Biochemist: Which surface does this minibinder cover on its target, a SPOR domain-containing protein from Actinomycetes?

Target: MPPERLFEIQIGFYATEEDAAQLTEGWTRLLDGRAVPYQLSVARQENSAATPLAEYYEDLPRQWRFGHPEADPGSRRIHQVRVGLLASRPQMDVLRDELTRVICPDPEHNSPCAVPWESGYTDSEESADTTDDLNQRYGHLL

Starting binder: LKEEIKFVIEFNELVTKMAKKYLKAEANGDGGKEPGPSLGAVLWFIRLLIYETEKVIEKIKNQ

Here is the predicted structure of the unmutated complex.
């Protein structure tokens, strides 16, 4: 049985508030349907300021522009969902894929994803700094 | 014309960056810890870049 440890899955996405709310609901339903301890949170870019979130995900508005050349982005903003998990590495990999399927249901990409996104993760066991960070944020899941 | 060529250049830069992010994650063998696109997204944007580039070429030829 693979050992369990803390992870954080991060998905940045470029969406309206309505899309973000619907995605958050979908992610919550998915996670509630699994027997895995988790904590979900969502942050949004603030307007007009160079922020760490906007710099970290700077490609996403560009993906929108090139993927939708005739459309106005409207009220879209950069968001980030963070999912803290207590899981094995294989469980984290599966769940990350399932979470991205909520935002992009077509794995074949026969059409553009309506919401541009990028994903990553943090493994608590990668370094002393990541161990300390994830224990502080998600130690209550242990 | 100038704006169309600039559009293609900027689009090419984005697709290249997306592809490099994907390849860096594969080379590290860690499954993409840093934020990056899926392979499907990279391939789709490559197809789109080809399509948009050909549109610019045709516009120039029909000048």

Structural biologist: The binder's first helix lies along the target helix bearing D59, Q63 and F66. Its loop follows the target strand from W117 to Y121, and its second helix reaches the target loop around H109. All structures and outcomes here are computed from models of the interface, not measured.

Biochemist: The starting binder is our first incumbent. What does K to M at position 21 do?

Structural biologist: Binder K21, in the first helix, forms salt bridges with target D59 and E118. Predicted binding is weaker. The mutant cannot be placed reliably, perhaps because neutral methionine gives up a charged anchor.

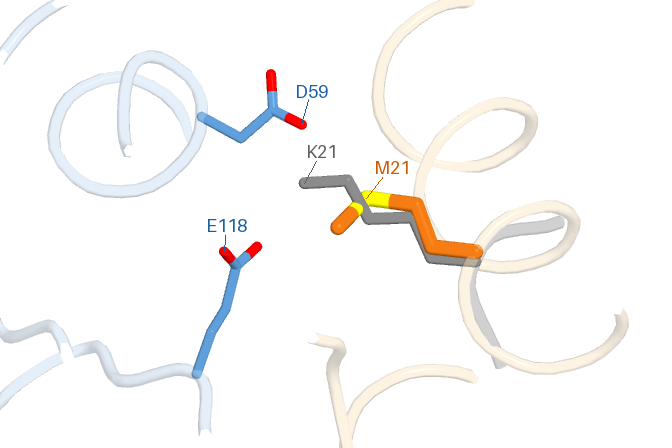
K to M at position 21 near target D59 and E118, with the old side chain gray, the new orange and target residues blue. Throughout, dashed lines are the polar contacts of just the one model drawn; a bond that most other predictions lack is treated as absent in the text.

Biochemist: And F to Q at position 11 with E to K at position 34?

Structural biologist: F11 rests against target F66, while loop residue E34 grazes target S119 and G120. Predicted affinity is about the same, so the incumbent stays. Q11 still meets F66, joined by binder L48, and K34 remains peripheral.

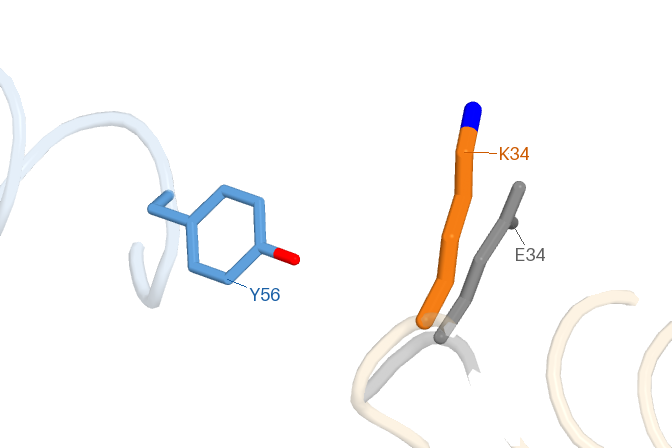
E to K at position 34, beside target Y56.

Biochemist: What about K to H at position 17?

Structural biologist: K17 pairs with target E58 and D59 but sits near the target's positive R62. Predicted affinity rises sharply, making this the incumbent. H17 packs against D59 and hydrogen-bonds to it, probably keeping a polar grip while easing the repulsion.

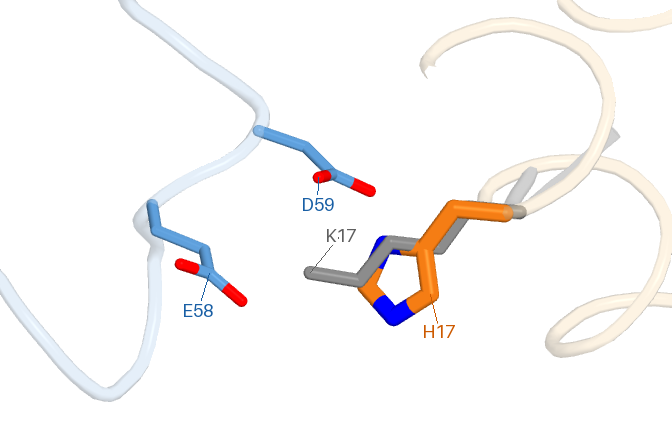
K to H at position 17, with target E58 and D59.

Biochemist: D to G at position 30, plus G to A at position 36?

Structural biologist: Both loop residues make backbone hydrogen bonds, D30 to target R89 and Y121, G36 to target S119. This mutant scores above the incumbent and replaces it. G30 bonds to target R96, A36 keeps S119, and binder G29 and P37 gain target R89 and E118, respectively. The loop may settle better, though neither swap is isolated.

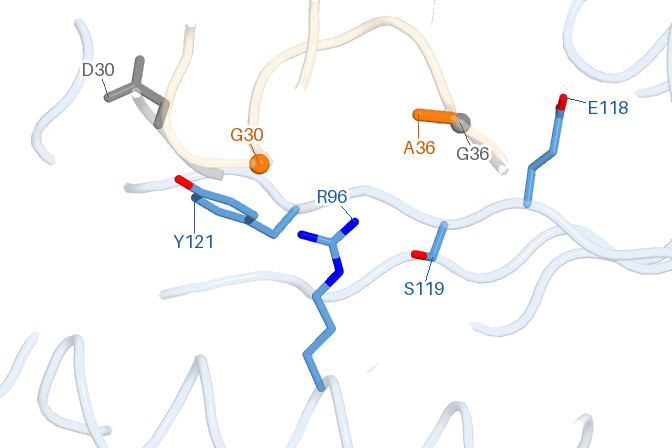
D to G at position 30 and G to A at position 36, with the old binder overlaid on the new pose, near target R96, E118, S119 and Y121.

Biochemist: How does P to N at position 37 fare?

Structural biologist: P37 leans on target E118. Predicted affinity falls. N37 contacts target W117 and hydrogen-bonds to its backbone, but that may not repay the loss of proline's rigidity.

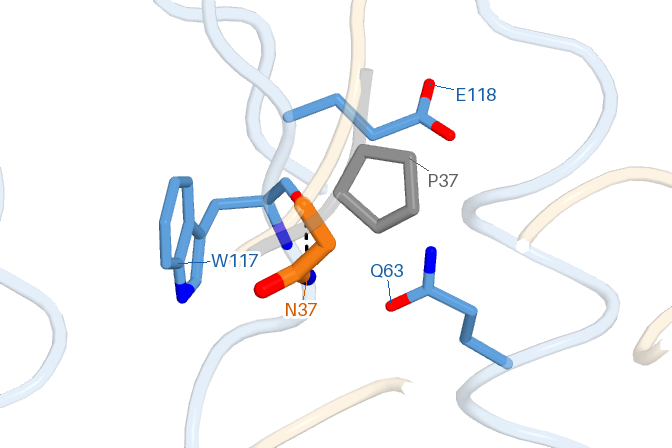
P to N at position 37, among target Q63, W117 and E118.

Biochemist: Take A to E at position 36 with L to E at position 48.

Structural biologist: A36 bonds to the backbone of target S119; L48, in the second helix, skims target F66 and G67. The mutant scores level with the incumbent, which stays. E36 keeps its bond and adds a salt bridge to target R96, but E48 has no stable partner and binder G29 and P37 lose contacts, so the changes may cancel.

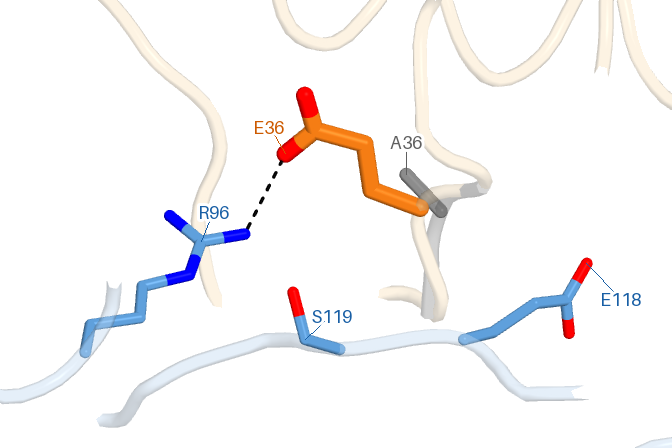
A to E at position 36, with target R96, E118 and S119.

Biochemist: G to I at position 29 and F to T at position 45?

Structural biologist: G29's backbone bonds to target R89, and F45, in the second helix, covers target Q63, F66 and G67. This is a poorer predicted binder. Neither replacement holds a steady contact, and binder E10 loses its salt bridge to target R65. Either swap could be responsible.

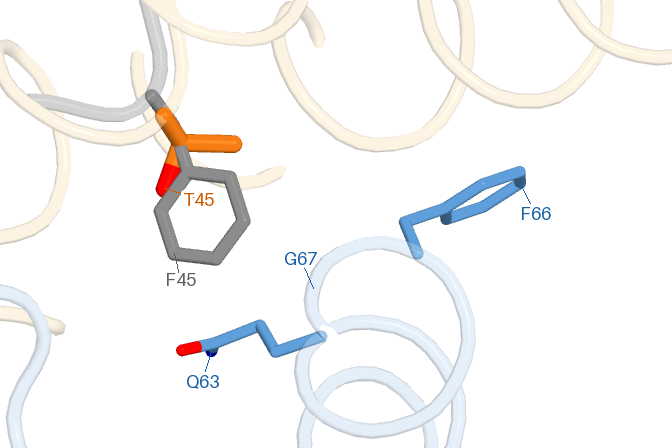
F to T at position 45, facing target Q63, F66 and G67.

Biochemist: What happens with M to V at position 18 and F to L at position 45?

Structural biologist: M18 meets target Q63, part of the patch under F45. Predicted binding is much weaker. V18 touches target D59 instead, L45 retains only Q63, and binder H17 loses its packing on D59. The smaller side chains probably fill this region poorly.

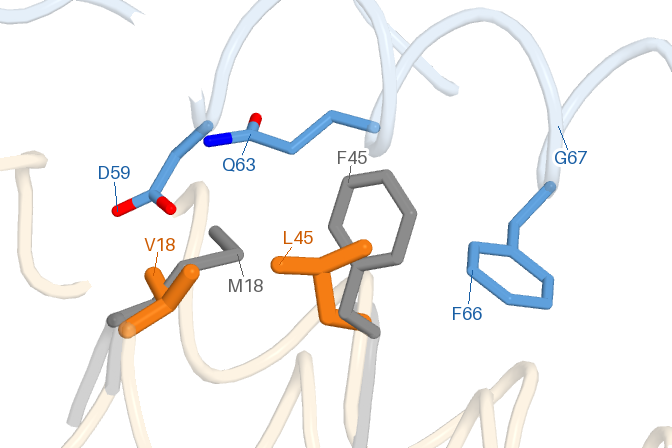
F to L at position 45 and M to V at position 18, with target D59, Q63, F66 and G67.

Biochemist: And E to L at position 10 with P to Y at position 35?

Structural biologist: E10, in the first helix, pairs with target R65; loop residue P35 nestles against target Y56, Y57 and E118. Predicted affinity falls steeply. Y35 keeps the tyrosines and reaches target Q10 and Q80, but L10 cannot form the salt bridge, and some loop backbone bonds vanish. Those losses plausibly dominate.

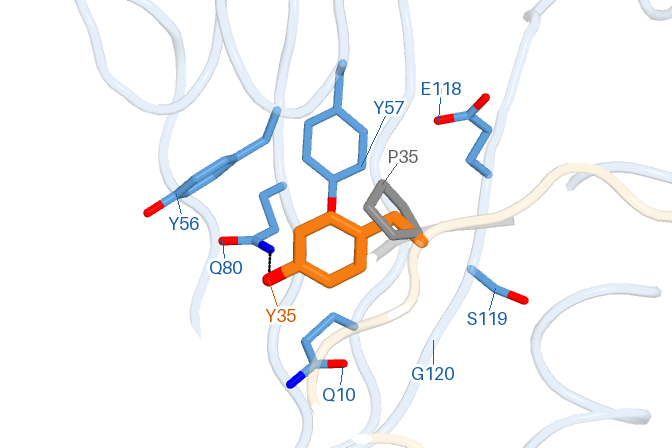
P to Y at position 35, surrounded by target Q10, Y56, Y57, Q80 and E118.

Biochemist: K to A at position 33, together with F to Q at position 45?

Structural biologist: K33's backbone bonds to target Y56, and F45 covers the patch around target F66. The mutant scores below the incumbent. A33 preserves its bond while Q45 merely brushes target Q63, suggesting that the missing ring is the cost.

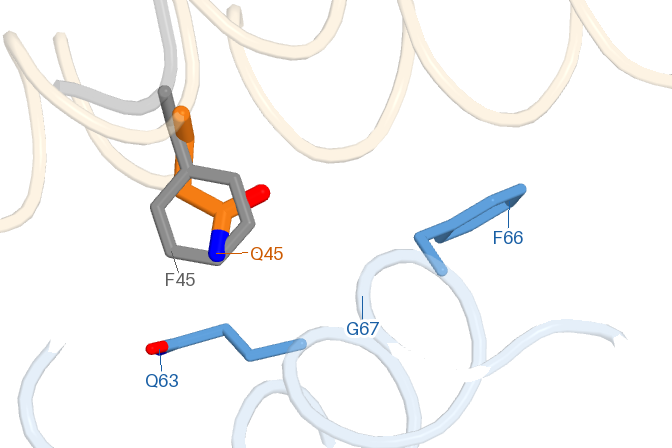
F to Q at position 45, near target Q63, F66 and G67.

Biochemist: How about F to M at position 11 and F to I at position 45?

Structural biologist: Both phenylalanines touch target F66. Predicted binding is weaker. M11 maintains that contact, but I45 disengages. Every replacement at 45 so far sheds packing, which suggests the patch suits a broad aromatic ring, although each comes with another swap.

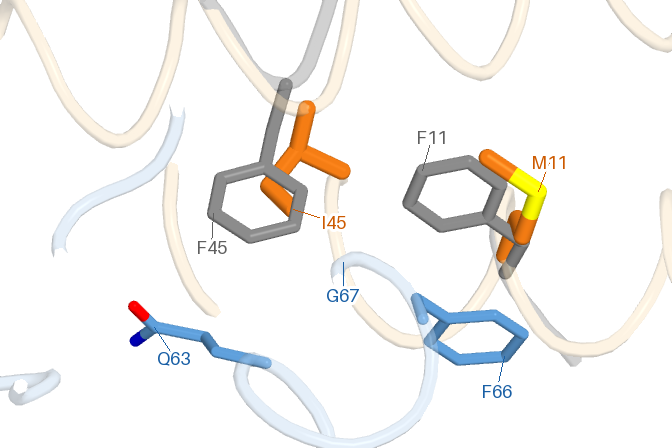
F to I at position 45 and F to M at position 11, with target Q63, F66 and G67.

Biochemist: W to F at position 44?

Structural biologist: W44, in the second helix, lies against target G67, H109, S111 and P112. Predicted affinity hardly moves, and the incumbent remains. F44 keeps all but G67, so a smaller ring seems sufficient.

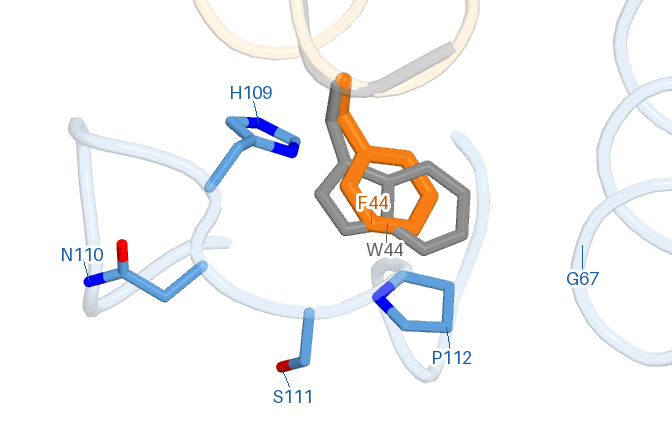
W to F at position 44, beside target G67 and H109 through P112.

Biochemist: What of F to W at position 7 with K to P at position 33?

Structural biologist: F7, in the first helix, touches target F66; K33 has its backbone bond to target Y56. The mutant is a better predicted binder and becomes the incumbent. W7 spreads across target R65, F66 and P69, while P33 retains the bond. Broader packing, a stiffer loop or both could explain it.

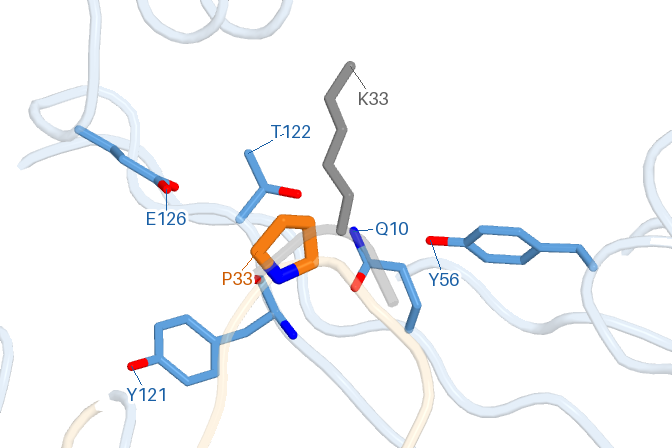
K to P at position 33, near target Y56, Y121 and E126.

Biochemist: S to M at position 38 and G to L at position 40?

Structural biologist: Loop residue S38 sits against target W117, and G40, in the second helix, just reaches target H109. Predicted binding is far weaker. No dependable pose emerges, so crowding by the larger side chains is only a guess.

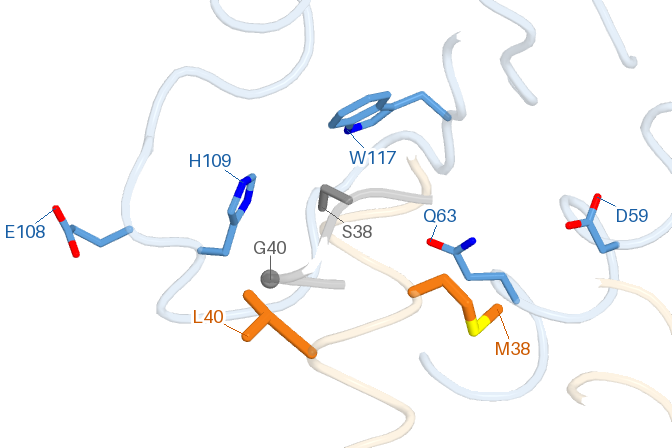
G to L at position 40 and S to M at position 38, near target H109 and W117.

Biochemist: Consider E to R at position 10 with G to A at position 32.

Structural biologist: E10 has a backbone hydrogen bond with target R62 and its salt bridge to R65; G32 pairs backbones with target Y121. Predicted affinity falls. Both replacements make only glancing contact, and binder F45 slips off target F66 and G67. Losing either the charge pair or the loop bond could contribute.

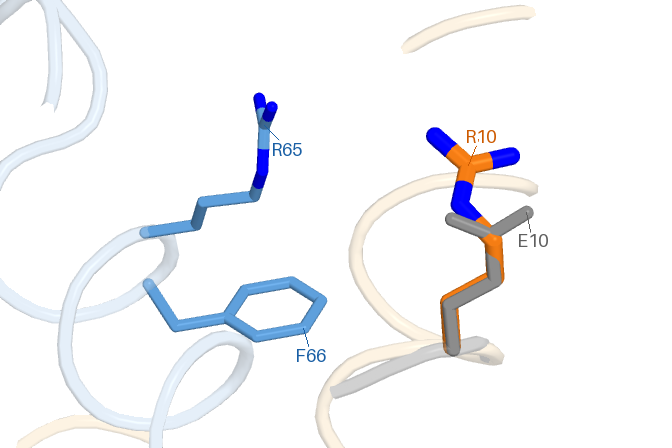
E to R at position 10, with target R65 and F66.

Biochemist: And E to V at position 10 with G to E at position 31?

Structural biologist: E10 holds target R62 and R65, while G31's backbone bonds to target Y121. This scores below the incumbent. V10 meets target F66 but forfeits the salt bridge. E31 lies against target Y121 and E126, where repulsion from the target's acidic D123 and E126 may add a penalty.

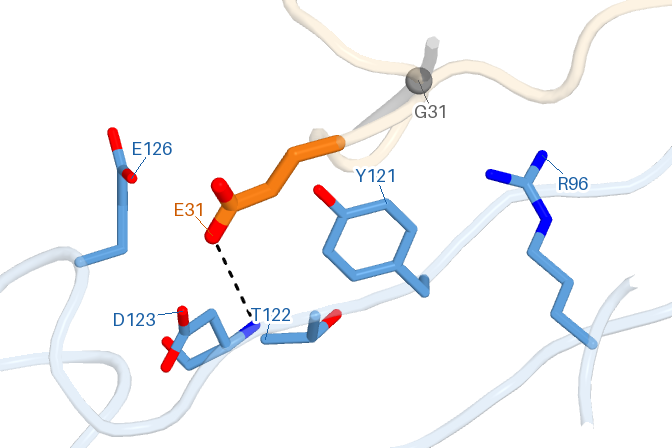
G to E at position 31, among target Y121, D123 and E126.

Biochemist: G to N at position 40?

Structural biologist: G40 scarcely contacts target H109. Predicted binding is essentially unchanged, so glycine stays. N40 packs against H109 and hydrogen-bonds to the backbone of target P107; the contacts don't explain why that brings no gain.

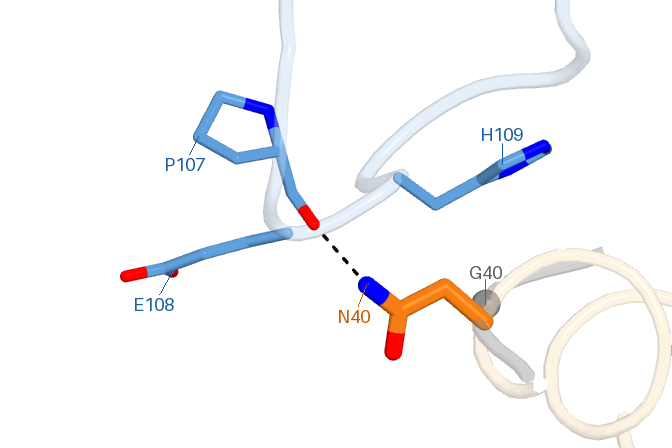
G to N at position 40, beside target P107, E108 and H109.

Biochemist: F to I at position 11, plus P to L at position 35?

Structural biologist: F11 rests on target F66, and P35 on target Y56, Y57 and E118. The result is a poorer predicted binder. Both replacements keep those partners, but binder P33 loses its bond to Y56. That bond also disappears in the mutant with Y35, hinting that P35 shapes the loop.

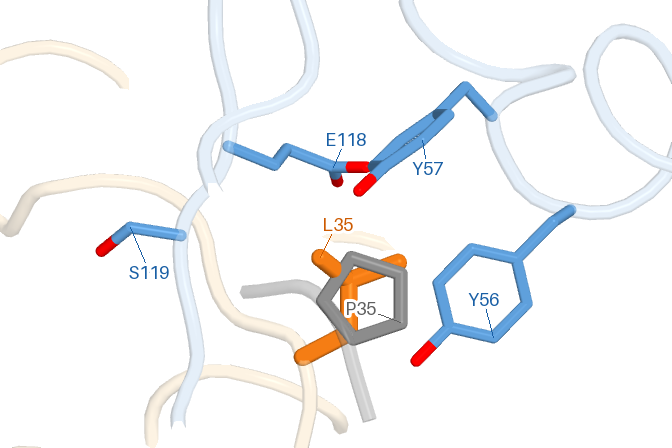
P to L at position 35, with target Y56, Y57, E118 and S119.

Biochemist: Which design comes out best overall?

Structural biologist: The incumbent carrying H17, G30, A36, W7 and P33. Its predicted binding is far stronger than the starting binder's, and its interface is modelled with confidence.

Final binder: LKEEIKWVIEFNELVTHMAKKYLKAEANGGGGPEPAPSLGAVLWFIRLLIYETEKVIEKIKNQ

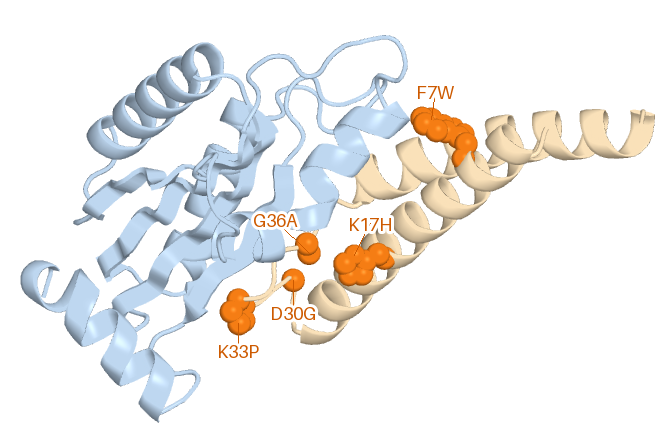
The final complex, with the target pale blue, the binder pale orange and side chains differing from the start as orange spheres.

Biochemist: So what does this target want from a binder?

Structural biologist: The predictions favor hydrophobic cover around target Q63 and F66 from binder W7, F11, L14, M18 and the aromatic F45, though position 11 can tolerate glutamine. Polar partners flank that patch: an acid at binder position 10 for target R65, histidine at 17 for target D59, and lysine at 21 for target D59 and E118.

Along the target strand, they favor a loop rich in glycine and proline that bonds through its backbone, with prolines at binder positions 35 and 37. Position 44 accepts tryptophan or phenylalanine. With the caution that paired swaps blur the blame, they argue against removing the binder's ring at 45 or its salt bridges at 10 and 21, placing an acid at 31, or adding bulk at 38 and 40 together.